Biochemist: The target is a glycosyltransferase from a viral metagenome: MWEFVDKFIYINLDHRQDRRDIMSKFFEEGQIPLEKVVRFSAIKRSHGPLGCVESHKEVLKLAKKENWKNILILEDDLEWLNFKDEYPKLEELTKLSDWNVILLLGWYWKYDFPRIYFSNNSGAYLVNESYRDKLLKNREISVHKLRNGIGFDYRNSKYNSDVYWCELMKKDVWYGLNPCICRQVDGFSDNGKTMLKSSLIYGIGDAKTRKIVYNK

The starting design is a 69-residue minibinder: MDEDFTLEDGLVLIYFQIASIKAEKEGKPTVELSEDGKKVVEYVKKNGIRPEFLEFVKERLPQVAKFLE

Folding the sequences together gives this model.
Amino acid sequence: MWEFVDKFIYINLDHRQDRRDIMSKFFEEGQIPLEKVVRFSAIKRSHGPLGCVESHKEVLKLAKKENWKNILILEDDLEWLNFKDEYPKLEELTKLSDWNVILLLGWYWKYDFPRIYFSNNSGAYLVNESYRDKLLKNREISVHKLRNGIGFDYRNSKYNSDVYWCELMKKDVWYGLNPCICRQVDGFSDNGKTMLKSSLIYGIGDAKTRKIVYNK
Amino acid sequence: MDEDFTLEDGLVLIYFQIASIKAEKEGKPTVELSEDGKKVVEYVKKNGIRPEFLEFVKERLPQVAKFLE
């Protein structure tokens, strides 16, 4: 299990022990070998979107420096959805030739499954070793543009991490799991009365065919 | 290349999705945009709302379609 992933890197602010606890549970429940897990100390900026894309950029640089192969990049607030049913589908996607990125979750806006053409949310994604440099270049452009922005500016906000990467999805082979295999913890309400709304948040968000993606 | 979604469309969708998640977490019956979300929506409306984008939002995120109308 997970033989196609060299490292699992999660991005976490040093003062967020609660998020490290969340991710410890995530790794255990996903049967992720802990020797492959790397914590990346998140870059904190007054402009949050800059810190976000800098962190994702630096993870890619670290993978290049360390000569890691395929890497799974994670934020620090994840839990599994239907892991038993969806993990085999993730494994099958990795056997397809030509994949560049596989999204484990997202807000899919344009797609022809397994292809994703427009999606936001960078919470969990698998990067092929062969694609690392191209994605890194995209991240470097985002960092450059955001560093030169002043306050909120619509022209610069299109360079936010999970917006600007859509330019790559339009052209290159990005796959996504449907349904998503995981979600961000902050995506749920504080009780079970909102269990039906989770499918509205992740994946295709189909209100007409709503189902409870995860409630056990 | 398909030209239906711009990066600006994506930015609007992100603010709509984040506001929707917040309303759900707080148990609210209606969605409220953040201050930045309001600014993005005002900008997009001044430049003209593409009919197909409005129809997409009505289908996918009906709880926030009112902000584009």
């Amino acid at each position: 299990m997970w033989e196609f992933v060299d490292k699992f890197i999660y991005i976490n602010l040093d003062h967020r022990q609660d998020r490290r606890d969340i991710m410890s549970k995530f790794f255990e429940e996903g049967q992720i070998p802990l020797e492959k897990v790397v914590r990346f100390s998140a870059i904190k900026r007054s402009h949050g979107p800059l810190g976000c894309v800098e962190s994702h950029k630096e993870v890619l640089k670290l993978a290049k420096k360390e000569n890691w192969k395929n890497i799974l990049i994670l934020e620090d607030d994840l839990e599994w959805l239907n892991f038993k049913d969806e993990y085999p589908k993730l494994e099958e996607l990795t056997k397809l030739s030509d994949w560049n990125v596989i999204l484990l979750l997202g807000w899919y806006w344009k797609y022809d499954f397994p292809r994703i053409y427009f999606s936001n949310n960078s919470g969990a994604y698998l990067v092929n070793e062969s694609y690392r440099d191209k994605l890194l270049k995209n991240r470097e452009i985002s960092v450059h543009k955001l560093r030169n922005g002043i306050g909120f500016d619509y022209r610069n906000s299109k360079y936010n991490s999970d917006v600007y990467w859509c330019e790559l999805m339009k052209k290159d082979v990005w796959y996504g799991l449907n349904p998503c295999i995981c979600r961000q913890v902050d995506g749920f309400s504080d009780n079970g009365k909102t269990m039906l709304k989770s499918s509205l948040i992740y994946g295709i968000g189909d209100a007409k065919t709503r189902k409870i993606v995860y409630n056990k | 290349m398909d030209e239906d979604f711009t990066l600006e469309d994506g930015l609007v969708l992100i603010y709509f999705q984040i506001a929707s998640i917040k309303a759900e977490k707080e148990g609210k019956p209606t969605v409220e945009l953040s201050e930045d979300g309001k600014k993005v929506v005002e900008y997009v409306k001044k430049n003209g709302i593409r009919p197909e984008f409005l129809e997409f939002v009505k289908e996918r995120l009906p709880q926030v379609a009112k902000f584009l109308e």

Where do they meet?

Structural biologist: Binder helix 1 lies across target Trp107, Trp109, Val163 and Ile201. Helix 2 meets target Phe152 and Tyr154, and helix 3 also leans on Trp109. Here, residues numbered above 100 are the target's, and the rest are the binder's. All structures and binding outcomes are computed, not measured. Each step alters the incumbent, the best design so far.

Biochemist: Step 1 combines Phe5Ile and Glu24Asp. Loop residue Phe5 rests against Trp109, Lys110 and Phe118, and Glu24 in helix 1 against Lys197. What happens?

Structural biologist: Computed binding goes down sharply, and no reliable complex is predicted. Losing a ring from that aromatic patch is a plausible cause, but the two changes can't be separated.

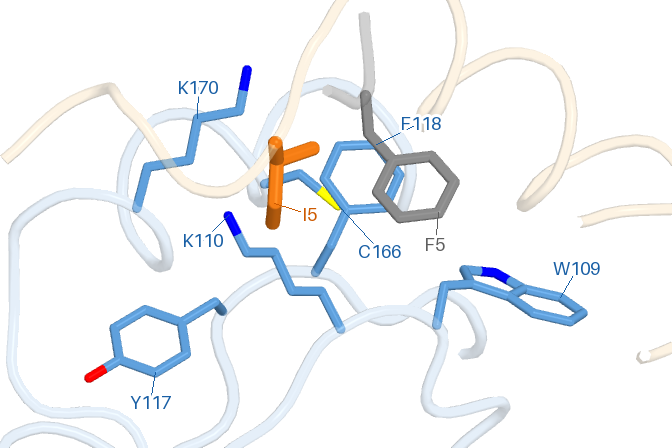
Phe5Ile overlaid on the earlier pose near Trp109, Lys110 and Phe118, with the old side chain gray, the new one orange and target residues blue. The close-ups each come from a single predicted structure, whose polar contacts are dashed; only those that persist from model to model count as bonds in the text.

Biochemist: Step 2 is Thr6Ile with Lys25Tyr. Thr6, in the loop, grazes Phe118, while Lys25 in helix 1 meets Asp186.

Structural biologist: There is a large drop in computed binding, and the binder's placement becomes uncertain. Removing a positive charge beside Asp186 may contribute, though either change could be responsible.

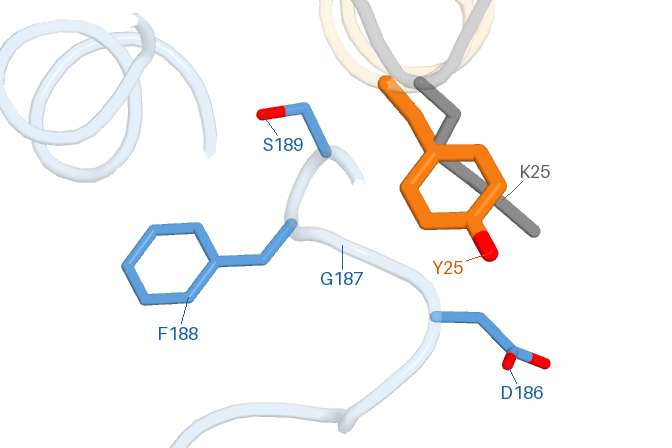
Lys25Tyr overlaid on the earlier pose near Asp186 and Phe188.

Biochemist: Step 3 pairs Leu11Tyr with Lys25Asn, at helix 1 positions touching Ser157 and Asp186, respectively.

Structural biologist: Computed binding falls steeply. Tyr11 reaches Tyr154 and hydrogen-bonds to Ser157, but Asn25 only brushes Lys197, and Asp36 loses Phe152. The new contacts apparently don't repay those lost.

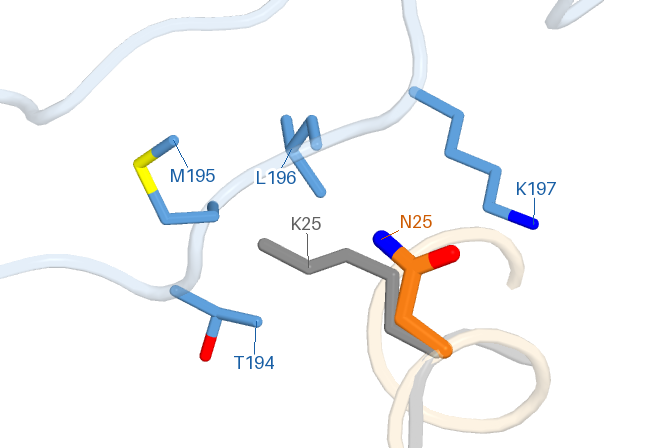
Lys25Asn near Leu196 and Lys197, with the old binder overlaid on the new pose.

Biochemist: What about Arg60Leu in step 4? This helix 3 arginine lies against Trp109 and Ile204 and hydrogen-bonds to the backbones of Tyr108, Gly203 and Ile204.

Structural biologist: Computed binding goes down. Leu60 makes only a glancing contact with Arg210. Its side chain can't donate hydrogen bonds to backbone carbonyls as arginine's does, which probably explains the loss.

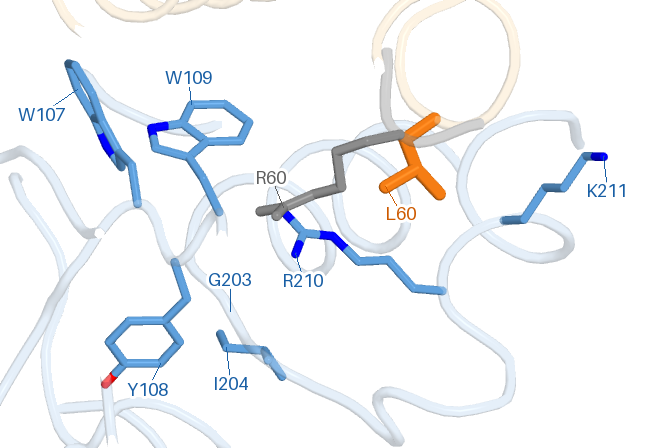
Arg60Leu with Tyr108, Trp109, Gly203, Ile204 and Arg210.

Biochemist: Step 5 makes Ile21Val and Phe56Ala. Ile21 in helix 1 contacts Trp107 and Ile201, and Phe56 in helix 3 contacts Trp109.

Structural biologist: That takes computed binding far down. The binder shifts, leaving Val21 skimming Lys197, Ser198 and Leu200. Ala56 still meets Trp109 and Met1 gains Tyr117, but helix 2 loses contacts and Arg60 loses its bond to Gly203. Shrinking both side chains may leave the hydrophobic surface poorly filled.

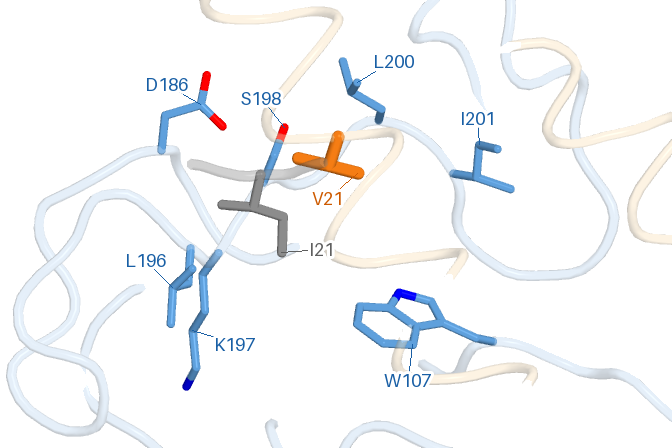
Ile21Val with Trp107, Lys197, Leu200 and Ile201.

Biochemist: Step 6 is Arg60Tyr, replacing the same backbone-bonding arginine beside Trp109.

Structural biologist: Computed binding drops heavily, with no dependable pose to inspect. Presumably a rigid ring with a hydroxyl can't reproduce arginine's spread of hydrogen bonds either.

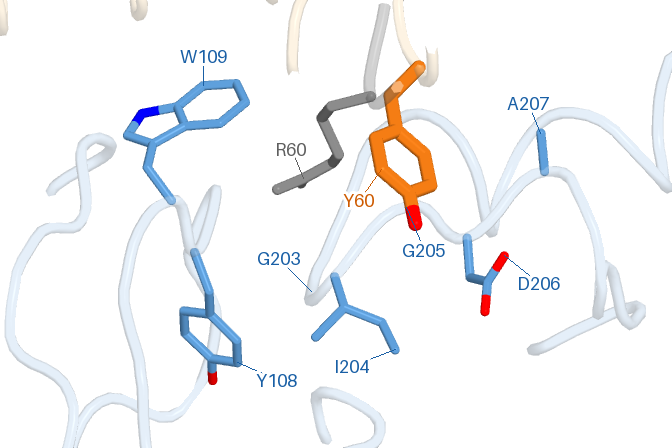
Arg60Tyr overlaid on the earlier pose near Tyr108, Trp109, Gly203 and Ile204.

Biochemist: Step 7 puts Asp36Tyr and Lys39Arg in helix 2, where Asp36 touches Phe152 and Lys39 touches Tyr154.

Structural biologist: The pair lowers computed binding. Tyr36 meets Tyr154 and hydrogen-bonds to Ser157, while Arg39 finds no lasting partner. The original arrangement may suit this aromatic edge better, but neither change is isolated.

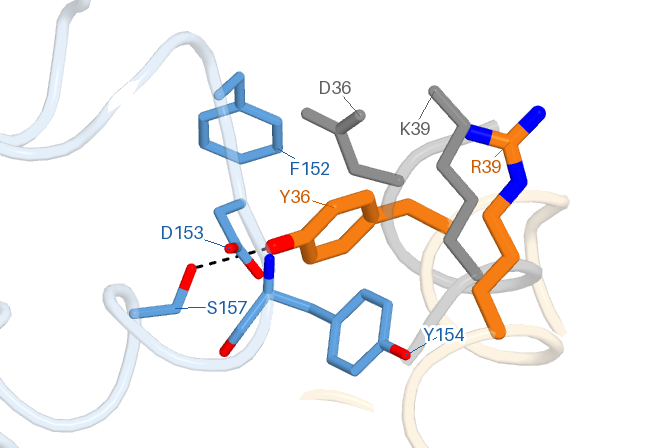
Asp36Tyr and Lys39Arg with Phe152, Tyr154 and Ser157.

Biochemist: And step 8, Leu7Asn? Leu7, in helix 1, nestles among Lys158, Val163, Tyr164 and Glu167.

Structural biologist: Computed binding goes down a long way. Asn7 keeps Lys158 and Val163 and hydrogen-bonds to Glu167, but loses Tyr164, and Asp36 leaves Phe152. Despite its charged residues, this pocket seems to reward nonpolar packing.

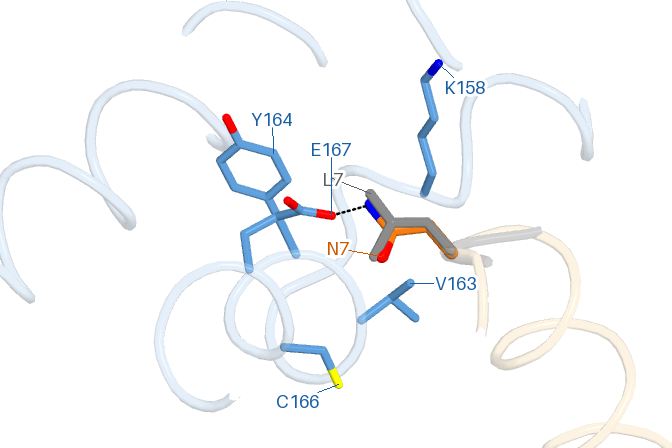
Leu7Asn among Lys158, Val163, Tyr164 and Glu167.

Biochemist: Step 9 is Lys25Ile alone, at the position beside Asp186.

Structural biologist: Computed binding declines. Ile25 sits against Lys197 instead. Leu11 gains Lys158 and Val163, but Gln17 loses its hydrogen bond to Ile201, Ile21 loses Trp107, and Glu24 loses Lys197. Lysine near Asp186 may help keep this end of helix 1 seated.

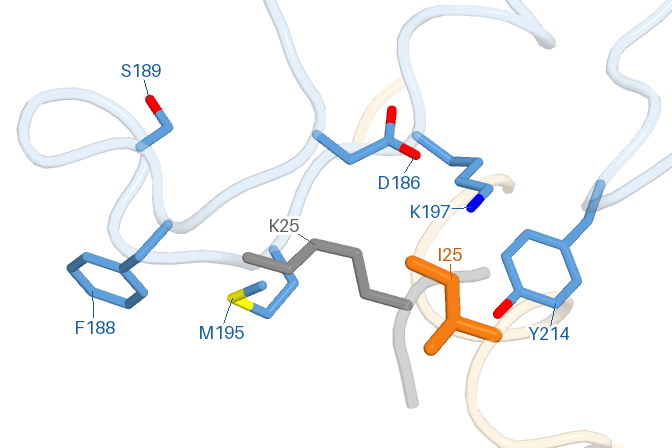
Lys25Ile with Asp186 and Lys197.

Biochemist: Step 10 brings Leu13Lys and Ile14Met to helix 1. Leu13 contacts Trp109, and Ile14 contacts Trp107, Asn120 and Val163.

Structural biologist: Computed binding plunges, and the complex can't be modelled confidently. Burying a charge at Trp109 could be costly, but there are no contacts to test that idea or clear the methionine.

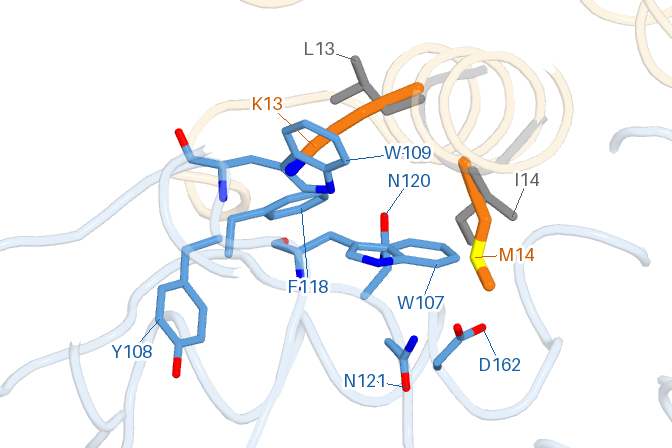
Leu13Lys and Ile14Met overlaid on the earlier pose near Trp107, Trp109 and Asn120.

Biochemist: Step 11 is Ser20Val with Glu24Ala, also in helix 1. Ser20 has no stable target contact, and Glu24 lies against Lys197.

Structural biologist: Computed binding goes up, so this becomes the incumbent and both changes carry forward. Each new residue lightly touches Tyr214. Gln63 gains a hydrogen bond to the Thr209 backbone, while Lys39 and Val40 lose Tyr154. A less polar face may suit this region, though such faint contacts explain little and neither change can claim the credit.

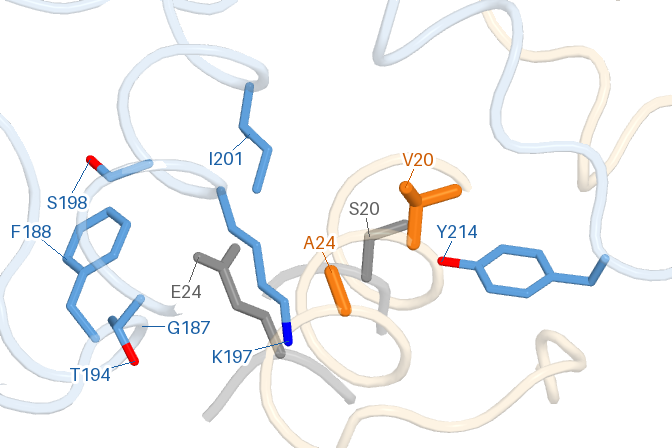
Ser20Val and Glu24Ala with Lys197, Ile201 and Tyr214.

Biochemist: On that background, step 12 is Tyr43Gln, replacing a helix 2 ring that rests on Tyr154.

Structural biologist: Computed binding moves down. Gln43 holds no steady contact, the binder shifts, Glu8 loses its salt bridge to Lys158, and Val40 leaves Phe152. The contact between rings probably steadies this flank.

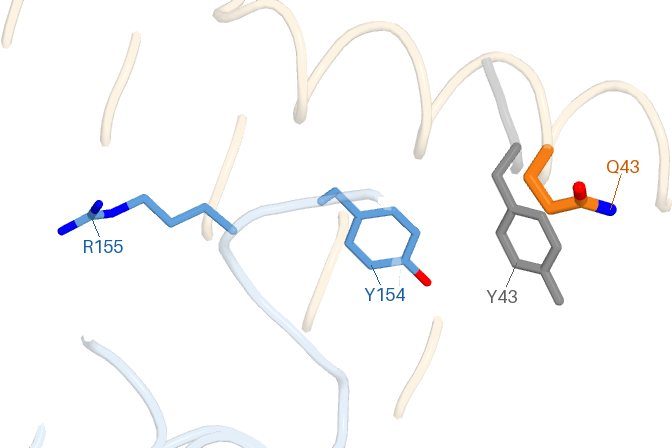
Tyr43Gln with Tyr154 and Arg155.

Biochemist: Step 13 is Ala23Val. In helix 1, Ala23 just grazes Tyr214.

Structural biologist: The fall in computed binding is large. Val23 has no persistent partner and the pose moves. Ile21 picks up Leu200, but it and Ile18 lose Trp107, and Gln17 loses its bond to Ile201. Branched valine suits helices less than alanine does, which might unsettle this segment.

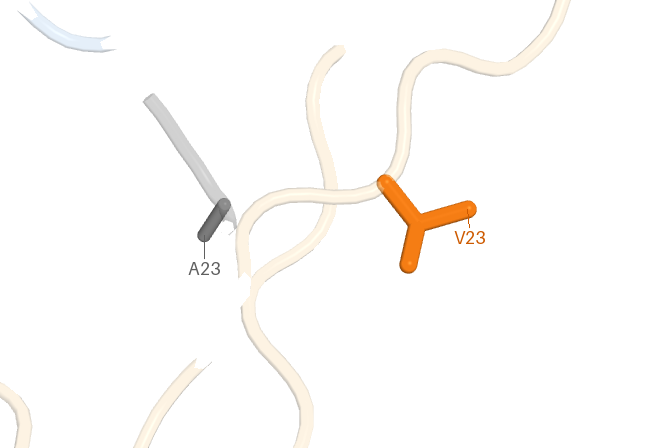
Ala23Val, with the old binder overlaid on the new pose and no target residue near enough to draw.

Biochemist: Step 14 is Leu7Gln, in the pocket formed by Lys158, Val163, Tyr164 and Glu167. How does it fare?

Structural biologist: Computed binding goes down. Gln7 keeps those neighbours except Val163. Elsewhere, Tyr43 gains Arg155 and Gln63 loses its bond to Thr209. As with asparagine, an amide appears to be a poor substitute for leucine's hydrocarbon.

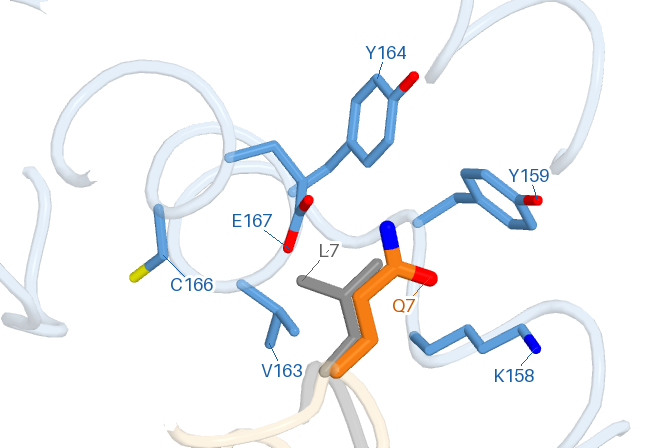
Leu7Gln among Lys158, Val163, Tyr164 and Glu167.

Biochemist: Step 15 combines Ala24Leu in helix 1 with Lys28His in the following loop. Both old residues brush Tyr214.

Structural biologist: Computed binding holds about level, and the incumbent stays. Leu24 reaches Leu196 and Val213, while His28 has no regular contact. Tyr43 gains Arg155, but Val40 loses Phe152 and Gln63 its bond to Thr209, so gains and losses may cancel.

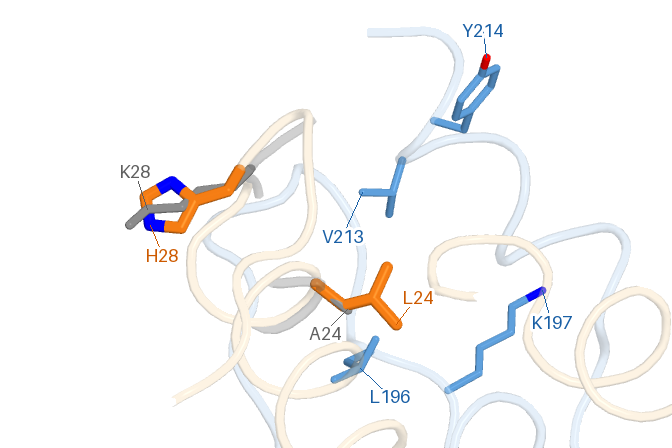
Ala24Leu and Lys28His with Leu196, Val213 and Tyr214.

Biochemist: Step 16 is Ile14Lys. In the incumbent, this helix 1 isoleucine sits against Asn120.

Structural biologist: Computed binding goes up, and the change is kept. Lys14 stays against Asn120, adds a backbone hydrogen bond with it, and forms a salt bridge with Asp162. Its long chain likely preserves packing while delivering a positive charge to that carboxylate.

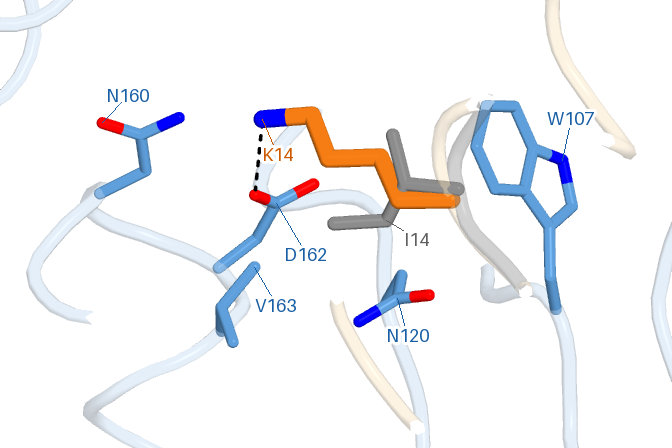
Ile14Lys with Trp107, Asn120 and Asp162.

Biochemist: Which design is best overall?

Structural biologist: The one carrying Ile14Lys, Ser20Val and Glu24Ala, whose computed binding is far above the start's and whose interface is confidently predicted: MDEDFTLEDGLVLKYFQIAVIKAAKEGKPTVELSEDGKKVVEYVKKNGIRPEFLEFVKERLPQVAKFLE

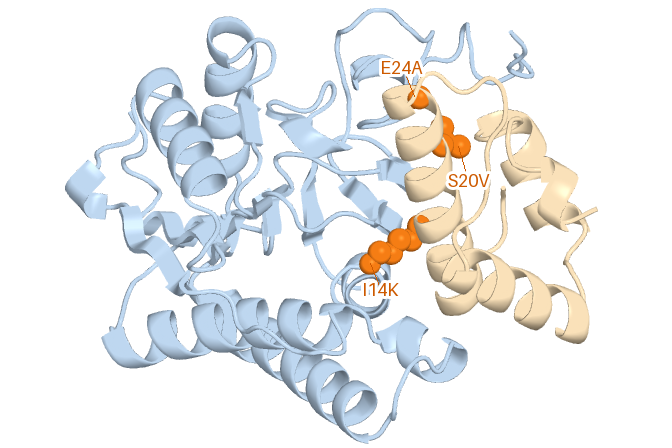
The final complex, with the target pale blue, the binder pale orange and side chains that differ from the start as orange spheres.

Biochemist: So what does this target want from a binder?

Structural biologist: The predictions favor hydrophobic cover for its tryptophans: Phe5, Leu13, Phe56 and Leu61 on Trp109, and Ile18 and Ile21 on Trp107. That rests on contacts and paired changes. Single changes more directly support leucine at 7, in the pocket by Val163 and Tyr164, and tyrosine at 43, against Tyr154.

They also favor long, positively charged side chains with specific partners: Lys14 for Asp162, Lys25 for Asp186, and Arg60 for the backbones of Tyr108, Gly203 and Ile204. Nonpolar residues at 20 and 24 are favored as a pair, with apparent room for leucine at 24.

They argue against amides at 7 or 43, valine at 23, replacing Lys25 or Arg60, and shrinking Ile21 and Phe56 together. In these models, a new hydrogen bond often fails to compensate for disturbed packing.